Side-chain swaps in a minibinder against a thioesterase domain-containing protein

The target is a thioesterase domain-containing protein from Pseudomonadota.

Target sequence: MAVESCENRHARLRLDVDHTHLSPGGTVSRPTMMLLADTAVYAAILSTMGAVVLSVTTNLNINFLRKPEPHRSLFGESKLMKVGKRLIVGKVIIYSEHDQEPVAHATCKYSIPPEPISSQDRC

Starting binder sequence: MIEAFQEYMEWLDEALGDDGPYISFTLDVGKDGSPRGEYIIESDSDEELREMRRVAKRFRKKFPNVPVIVRRLN

Structure prediction before any mutation:
Amino acid sequence: MAVESCENRHARLRLDVDHTHLSPGGTVSRPTMMLLADTAVYAAILSTMGAVVLSVTTNLNINFLRKPEPHRSLFGESKLMKVGKRLIVGKVIIYSEHDQEPVAHATCKYSIPPEPISSQDRC
Amino acid sequence: MIEAFQEYMEWLDEALGDDGPYISFTLDVGKDGSPRGEYIIESDSDEELREMRRVAKRFRKKFPNVPVIVRRLN
Repeated sequence: MAVESCENRHARLRLDVDHTHLSPGGTVSRPTMMLLADTAVYAAILSTMGAVVLSVTTNLNINFLRKPEPHRSLFGESKLMKVGKRLIVGKVIIYSEHDQEPVAHATCKYSIPPEPISSQDRC
Repeated sequence: MIEAFQEYMEWLDEALGDDGPYISFTLDVGKDGSPRGEYIIESDSDEELREMRRVAKRFRKKFPNVPVIVRRLN
């Protein structure tokens, strides 16, 4: 996976599909799309919050809308909908290259552990 | 964290094939760290719903701790 762009609360990842991403039927597997979605939100978290990020996914909901074409790249476009002290909520839309219709849509929740007390005291 | 459900998802992906129905998957991780997953399979086709109910029956036999719901898309 490669980061194509990232900025505050937003990221776009590209996955160049190879045989390891395919189901036995020759289409991109649902586990592959789920991993892309999770990684795309994580990239947006890093670009927004920096190196503080030992966040843990606590909720993921994904809708698999269509099977993507097996020989095209996939793109995960993420946006953070909420950036709280302990909770981040993000969404992802997955597109196949050259296709305007989404192949998947996801929402994710991440929990941020409390900072070490020394870091907190500086605020 | 998603690795706990990878086996179920791969099995279901294989069973559904290339032109499978609409599927959603929800993962929740409780305070004890226990992941819980749920699949919802939706279709507006009577033929597809019948097939998906057969697939869901096989899924439940293999993975009794992961709920799967098959319902008509409305």

All structures and effects on binding described here are a model's predictions, presumably reasonable but not measured.

1. The first variant makes two swaps in the binder, M9L and L27M. M9, in the first helix, rests against target R30, P31, M34 and F64, while L27, in the first strand, forms backbone hydrogen bonds with target N59 and L60. The pair is predicted to strengthen binding and becomes the running best. Both new residues keep the old contacts, and binder Q6 and D13 gain hydrogen bonds to the target's P31 backbone and S23, respectively. The less flexible leucine may suit the largely nonpolar patch facing position 9, but neither swap can be credited alone.

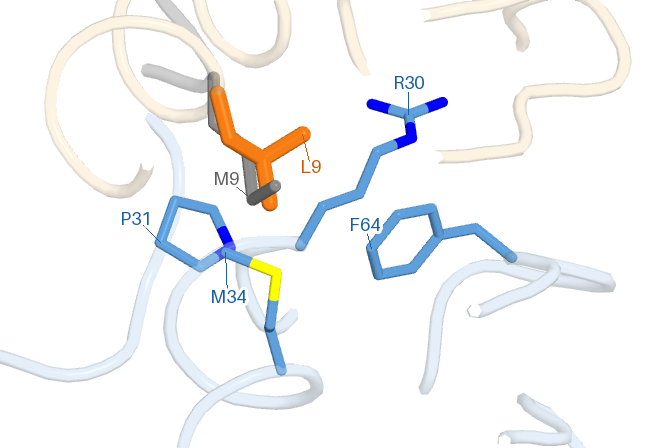
M9L beside target R30, P31, M34 and F64, with the old side chain in gray, the new one in orange and target residues in blue. Each close-up shows one of several predicted models, with close polar atoms joined by dashes; some don't hold up in repeat predictions, and the text doesn't count them.

2. F25N replaces a strand phenylalanine that lies against target M34, L60 and I62 and pairs its backbone with I62. This swap is predicted to weaken binding and is dropped. Asparagine keeps the backbone bond and the contact with I62 but no longer reaches M34 or L60. A small polar side chain probably leaves this hydrophobic surface poorly covered, even though binder M27 now touches L60.

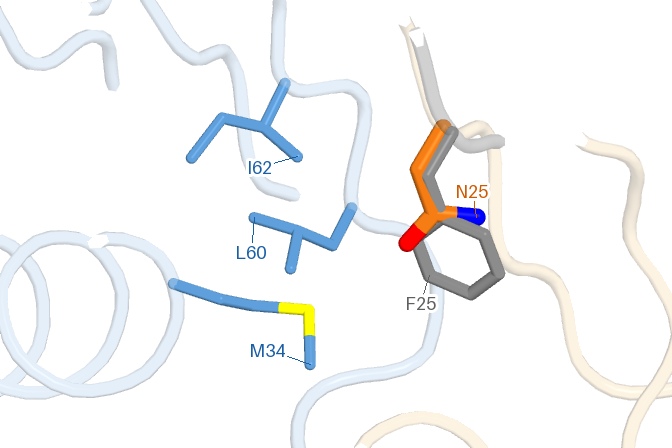
F25N with target M34, L60 and I62.

3. G20D adds a side chain in the loop between the binder's first helix and strand, where glycine has no lasting contact with the target. The change is predicted to boost binding, so it joins the running best. D20 forms a salt bridge with target R30 and lies against K67. An acidic group near these two basic residues plausibly outweighs the hydrogen bonds lost from binder D13 to target S23 and the R30 backbone, and from binder D18 to target T27.

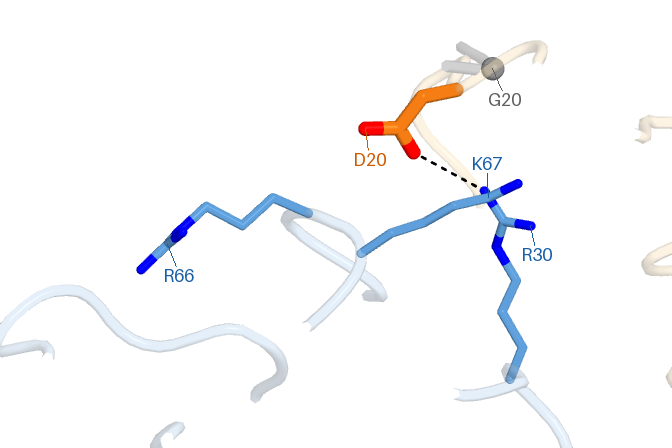
G20D with target R30, R66 and K67.

4. D18N and F25I come together. Loop residue D18 only grazes target G25 and K67, whereas F25 covers target M34, L60 and I62. Binding is predicted to weaken, and neither swap is kept. N18 stays as peripheral as the aspartate was. I25 touches target I62 and F64 and adds a backbone hydrogen bond to N61, but gives up M34 and L60, which binder M27 picks up. Binder D28 loses its hydrogen bond to target N59. The missing ring is the likelier cause, though this variant cannot separate the two swaps.

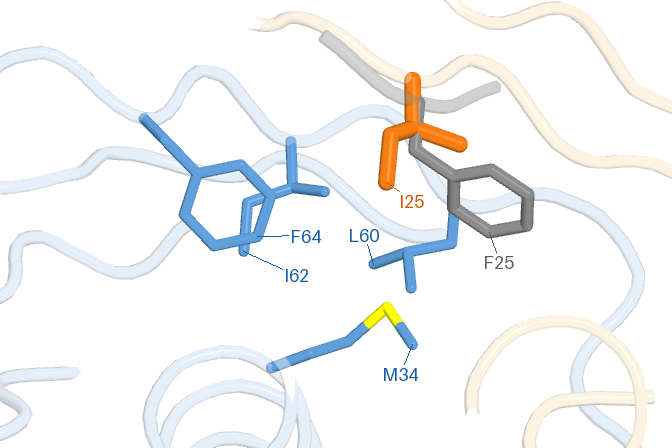
F25I with target M34, L60, I62 and F64.

5. F25I is now made alone, again removing the ring that meets target M34, L60 and I62. It is predicted to diminish binding sharply and is set aside. Isoleucine once more contacts I62 and F64 instead of spanning the original patch, and new contacts from binder D20 and M27 do not compensate. Hydrophobic character thus seems insufficient here: the site appears to need the reach and flat face of phenylalanine.

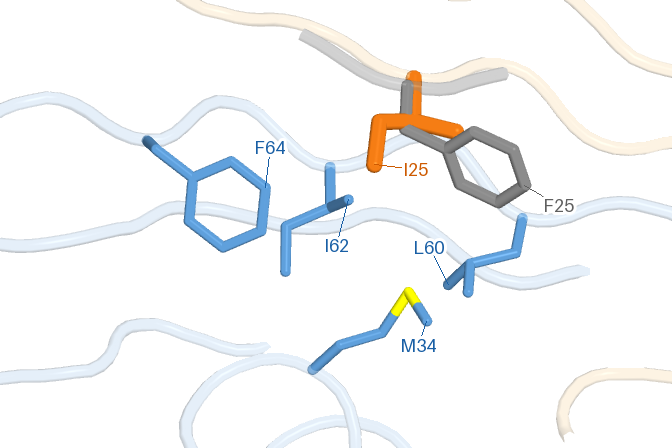
F25I on its own, with target M34, L60, I62 and F64.

6. D13T and E14S alter neighboring acidic residues in the binder's helix. D13 sits against target S29, R30 and P31 and forms a salt bridge with R30, while E14 touches target P24. A large weakening of binding is predicted, and the running best stands. The model cannot place this binder reliably, so its new contacts are unknown. Threonine cannot form the salt bridge, which is a plausible cause, but shortening E14 may also contribute.

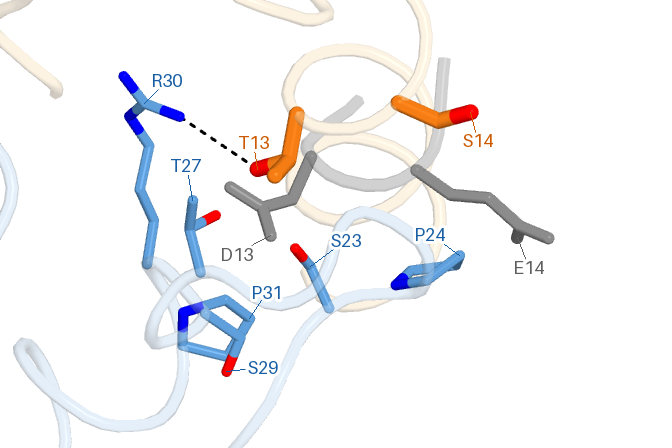
D13T and E14S with target S23, P24, T27, S29, R30 and P31.

7. S24T is paired with F25I in the binder's strand. S24 touches target N63, and F25 rests on target M34, L60 and I62. The combination is predicted to weaken binding and is not carried forward. T24 makes a hydrogen bond to N63, while I25 again trades M34 and L60 for F64. The predicted loss is smaller than with F25I alone in variant 5, which hints that threonine offsets part of the cost.

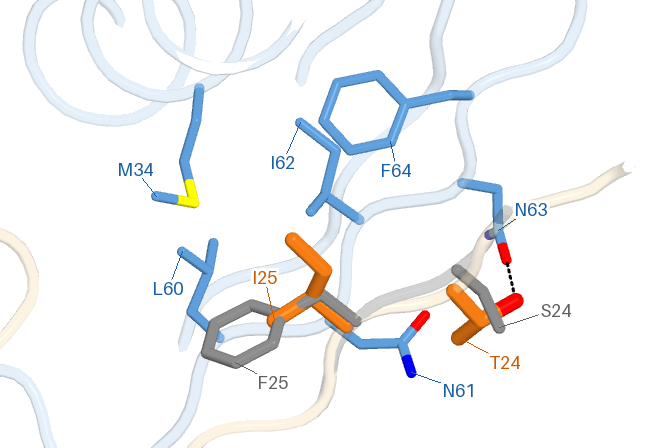
S24T and F25I with target M34, L60, N61, I62, N63 and F64.

8. V29K changes a strand valine that touches target T58 and pairs its backbone with the same residue. Lysine is predicted to diminish binding, so valine stays. K29 keeps both interactions, and the contacts therefore do not explain the result. One possibility is that the β-branched valine holds the strand in shape better than a flexible lysine, whose charge finds no partner on the target.

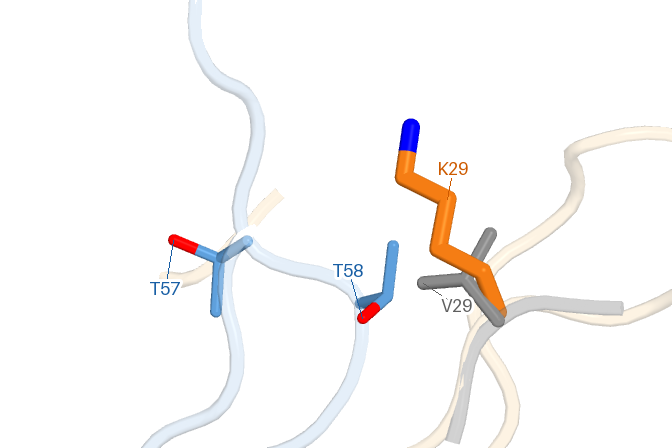
V29K with target T57 and T58.

9. Y22I and S24T both fall in the binder's strand, where Y22 only brushes target F64 and L65, and S24 touches target N63. Together they are predicted to strengthen binding, and both enter the running best. I22 settles against L65, and T24 hydrogen-bonds to N63. Binder D13 regains its bond to the target's R30 backbone, while D20 adds a contact with target R66 and a bond to the K67 backbone. Both new residues are β-branched and may steady the strand that pairs with the target, though their separate shares are unknown.

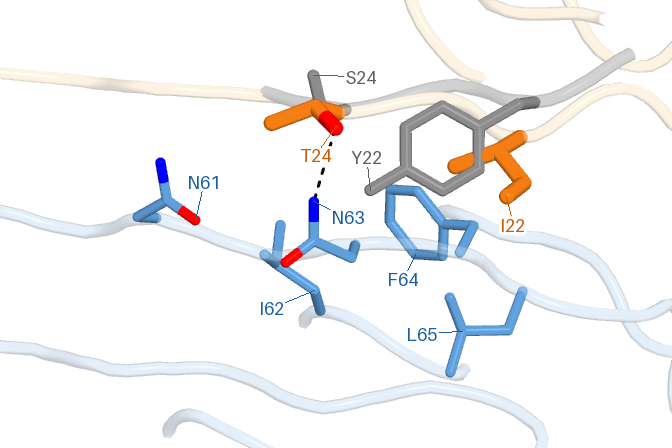
Y22I and S24T with target N61, I62, N63, F64 and L65.

10. Q6L accompanies F25I. Helix residue Q6 touches target P31 and M34 and hydrogen-bonds to the P31 backbone, while F25 covers target M34, L60 and I62. This variant is predicted to weaken binding and is discarded. L6 loses the hydrogen bond but extends its contacts to target L35. I25 meets only I62 and F64, and the bond from binder D28 to target N59 disappears. Since F25I is unfavorable by itself, the result says little about leucine at position 6.

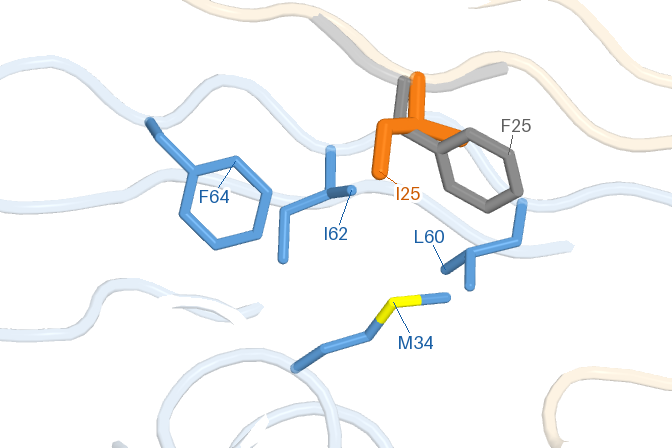
F25I with target M34, L60, I62 and F64.

11. F5W enlarges an aromatic residue in the binder's helix that has only a glancing contact with target M34. Predicted binding is essentially unchanged, and the running best keeps phenylalanine. Tryptophan is just as marginal to M34, while binder I22 and M27 lose their contacts with target L65 and L60. The larger ring seems to find no additional target surface to cover.

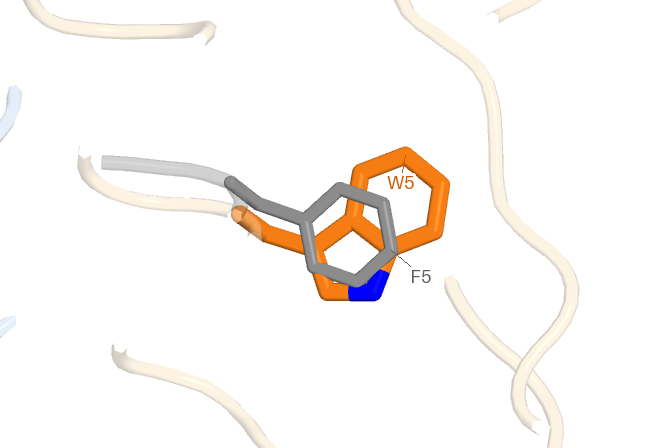
F5W, with no target residue close enough to be drawn.

12. D13G and F25Y change the helix and the strand at once. D13 touches target S29 and holds R30 through a salt bridge and a hydrogen bond to its backbone, and F25 lies on target M34, L60 and I62. The pair is predicted to diminish binding greatly and is not adopted. No dependable bound arrangement emerges. Glycine removes the charge and may loosen the helix, while tyrosine brings a hydroxyl to a nonpolar patch. Either could be responsible, although the similar outcome of variant 6 casts suspicion on the loss of D13.

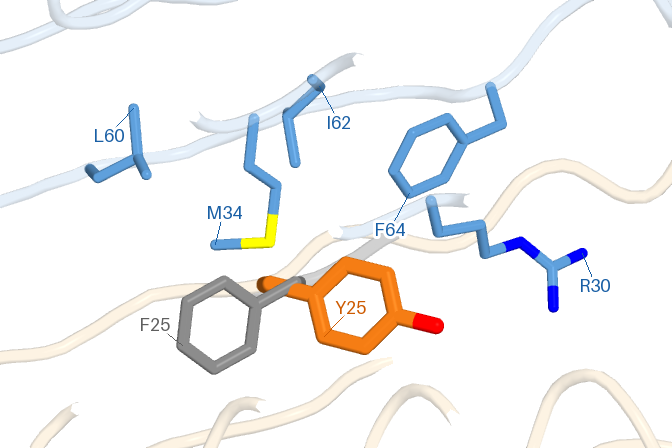
F25Y with target R30, M34, L60, I62 and F64.

13. D18N and D19P replace two loop aspartates, each of which hydrogen-bonds through its backbone to target K67. The swaps are predicted to leave binding about where it was, and neither is retained. N18 has no persistent target contact, P19 only skims target R30 and K67, and binder I22 slips off target L65. These two loop bonds apparently add little, perhaps because they are exposed to water and binder D20 remains nearby.

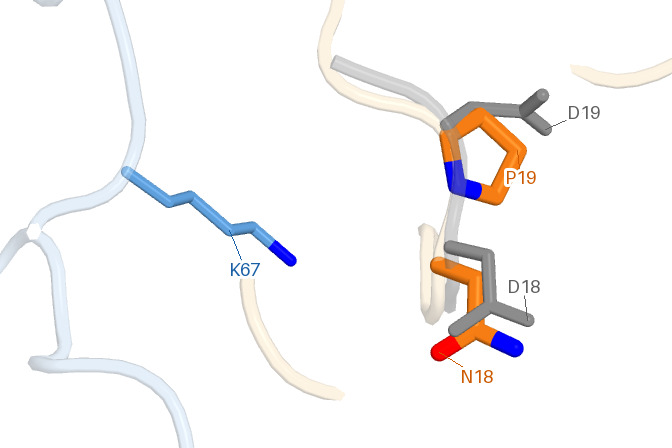
D18N and D19P with target K67.

14. L16F puts a ring at a helix position where leucine scarcely reaches target R30. The swap is predicted to weaken binding, so leucine remains. F16 does lie against R30, but binder D13, D20 and I22 lose their contacts with target S29, R66 and L65, respectively. The bulkier side chain may nudge the neighboring helix and loop out of position, costing more than the new contact brings.

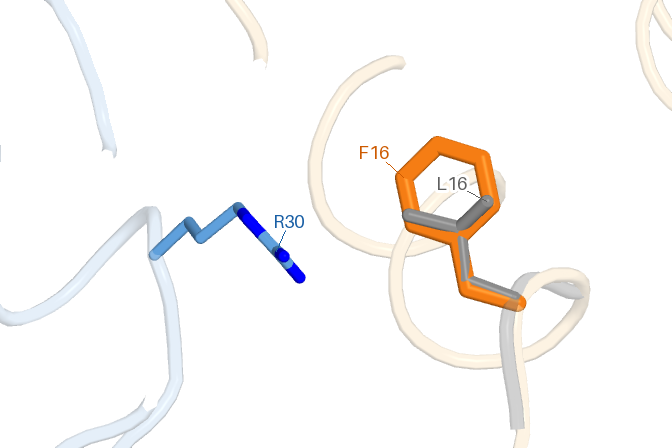
L16F with target R30.

15. D18N is made alone, at the loop residue whose backbone bonds to target K67. No appreciable change in binding is predicted, and the running best stays as it is. N18 makes no regular contact with the target, and binder I22 again leaves target L65. In agreement with variant 13, the charge at position 18 appears dispensable, which also points to F25I as the cause of the predicted loss in variant 4.

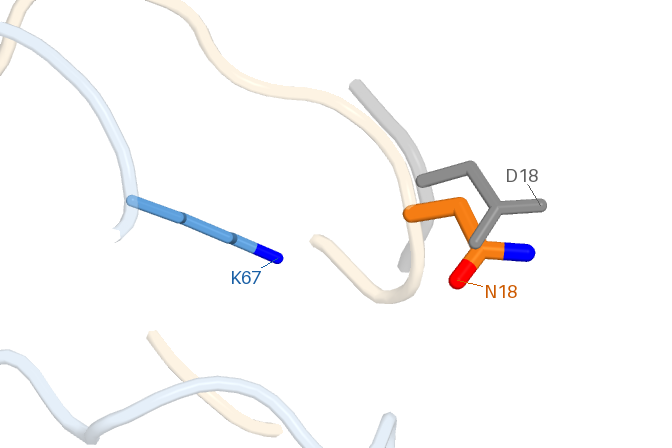
D18N with target K67.

16. F25I is made alone in the running best, which now carries I22 and T24, and where F25 still spans target M34, L60 and I62. Isoleucine is predicted to diminish binding here too, and F25 is retained. I25 keeps the backbone pairing and touches I62 and F64, but misses M34 and L60. Binder M1 gains a contact with target T57, while I22 loses L65. The altered strand evidently does not make up for the surface that the ring covers.

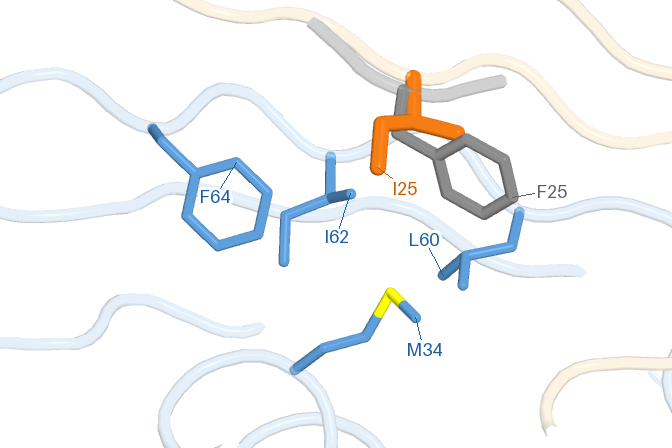
F25I with target M34, L60, I62 and F64.

17. I23L changes a strand residue that lies against target R30 and F64 and pairs its backbone with F64. The swap is predicted to boost binding and is carried forward. L23 keeps the same partners. Elsewhere, binder D13 regains its hydrogen bond to target S23, while binder I2 and I22 lose their contacts with target D38 and L65. These shifts offer no clear explanation, though leucine, which branches farther from the backbone, may fit more comfortably against R30 and F64.

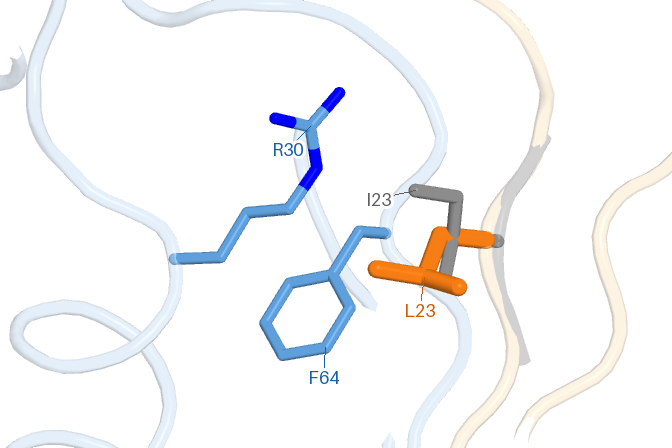
I23L with target R30 and F64.

Variant 17 is the best design overall. It carries M9L, G20D, Y22I, I23L, S24T and L27M, has a confidently modelled interface, and is predicted to bind much more strongly than the starting design.

Final binder sequence: MIEAFQEYLEWLDEALGDDDPILTFTMDVGKDGSPRGEYIIESDSDEELREMRRVAKRFRKKFPNVPVIVRRLN

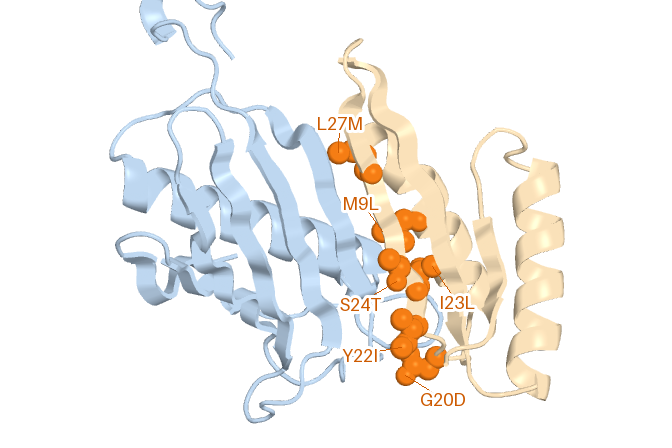
The final complex, with the target in pale blue, the binder in pale orange and the side chains that differ from the start as orange spheres.

For this target, the predictions favor a binder strand that pairs with the exposed target strand, with the backbones of binder residues 23, 25, 27 and 29 bonding to target F64, I62, L60 and T58. Between them, polar T24, T26 and D28 hydrogen-bond to target N63, N61 and N59. The best-supported side chain is phenylalanine at binder position 25, covering target M34, L60 and I62. Leucines at 9 and 23 complete the nonpolar contact around target R30 and F64, although only the one at 23 is tested alone.

The predictions also favor acidic residues facing the target's basic patch. Binder D13 forms the salt bridge with target R30, and D20 ends up beside target R66 and K67. Binder positions 5, 18 and 19 tolerate the swaps tried, with no predicted gain. The changes to avoid are asparagine or isoleucine at 25, phenylalanine at 16, lysine at 29 and probably removal of the acid at 13, which is tested only alongside other swaps.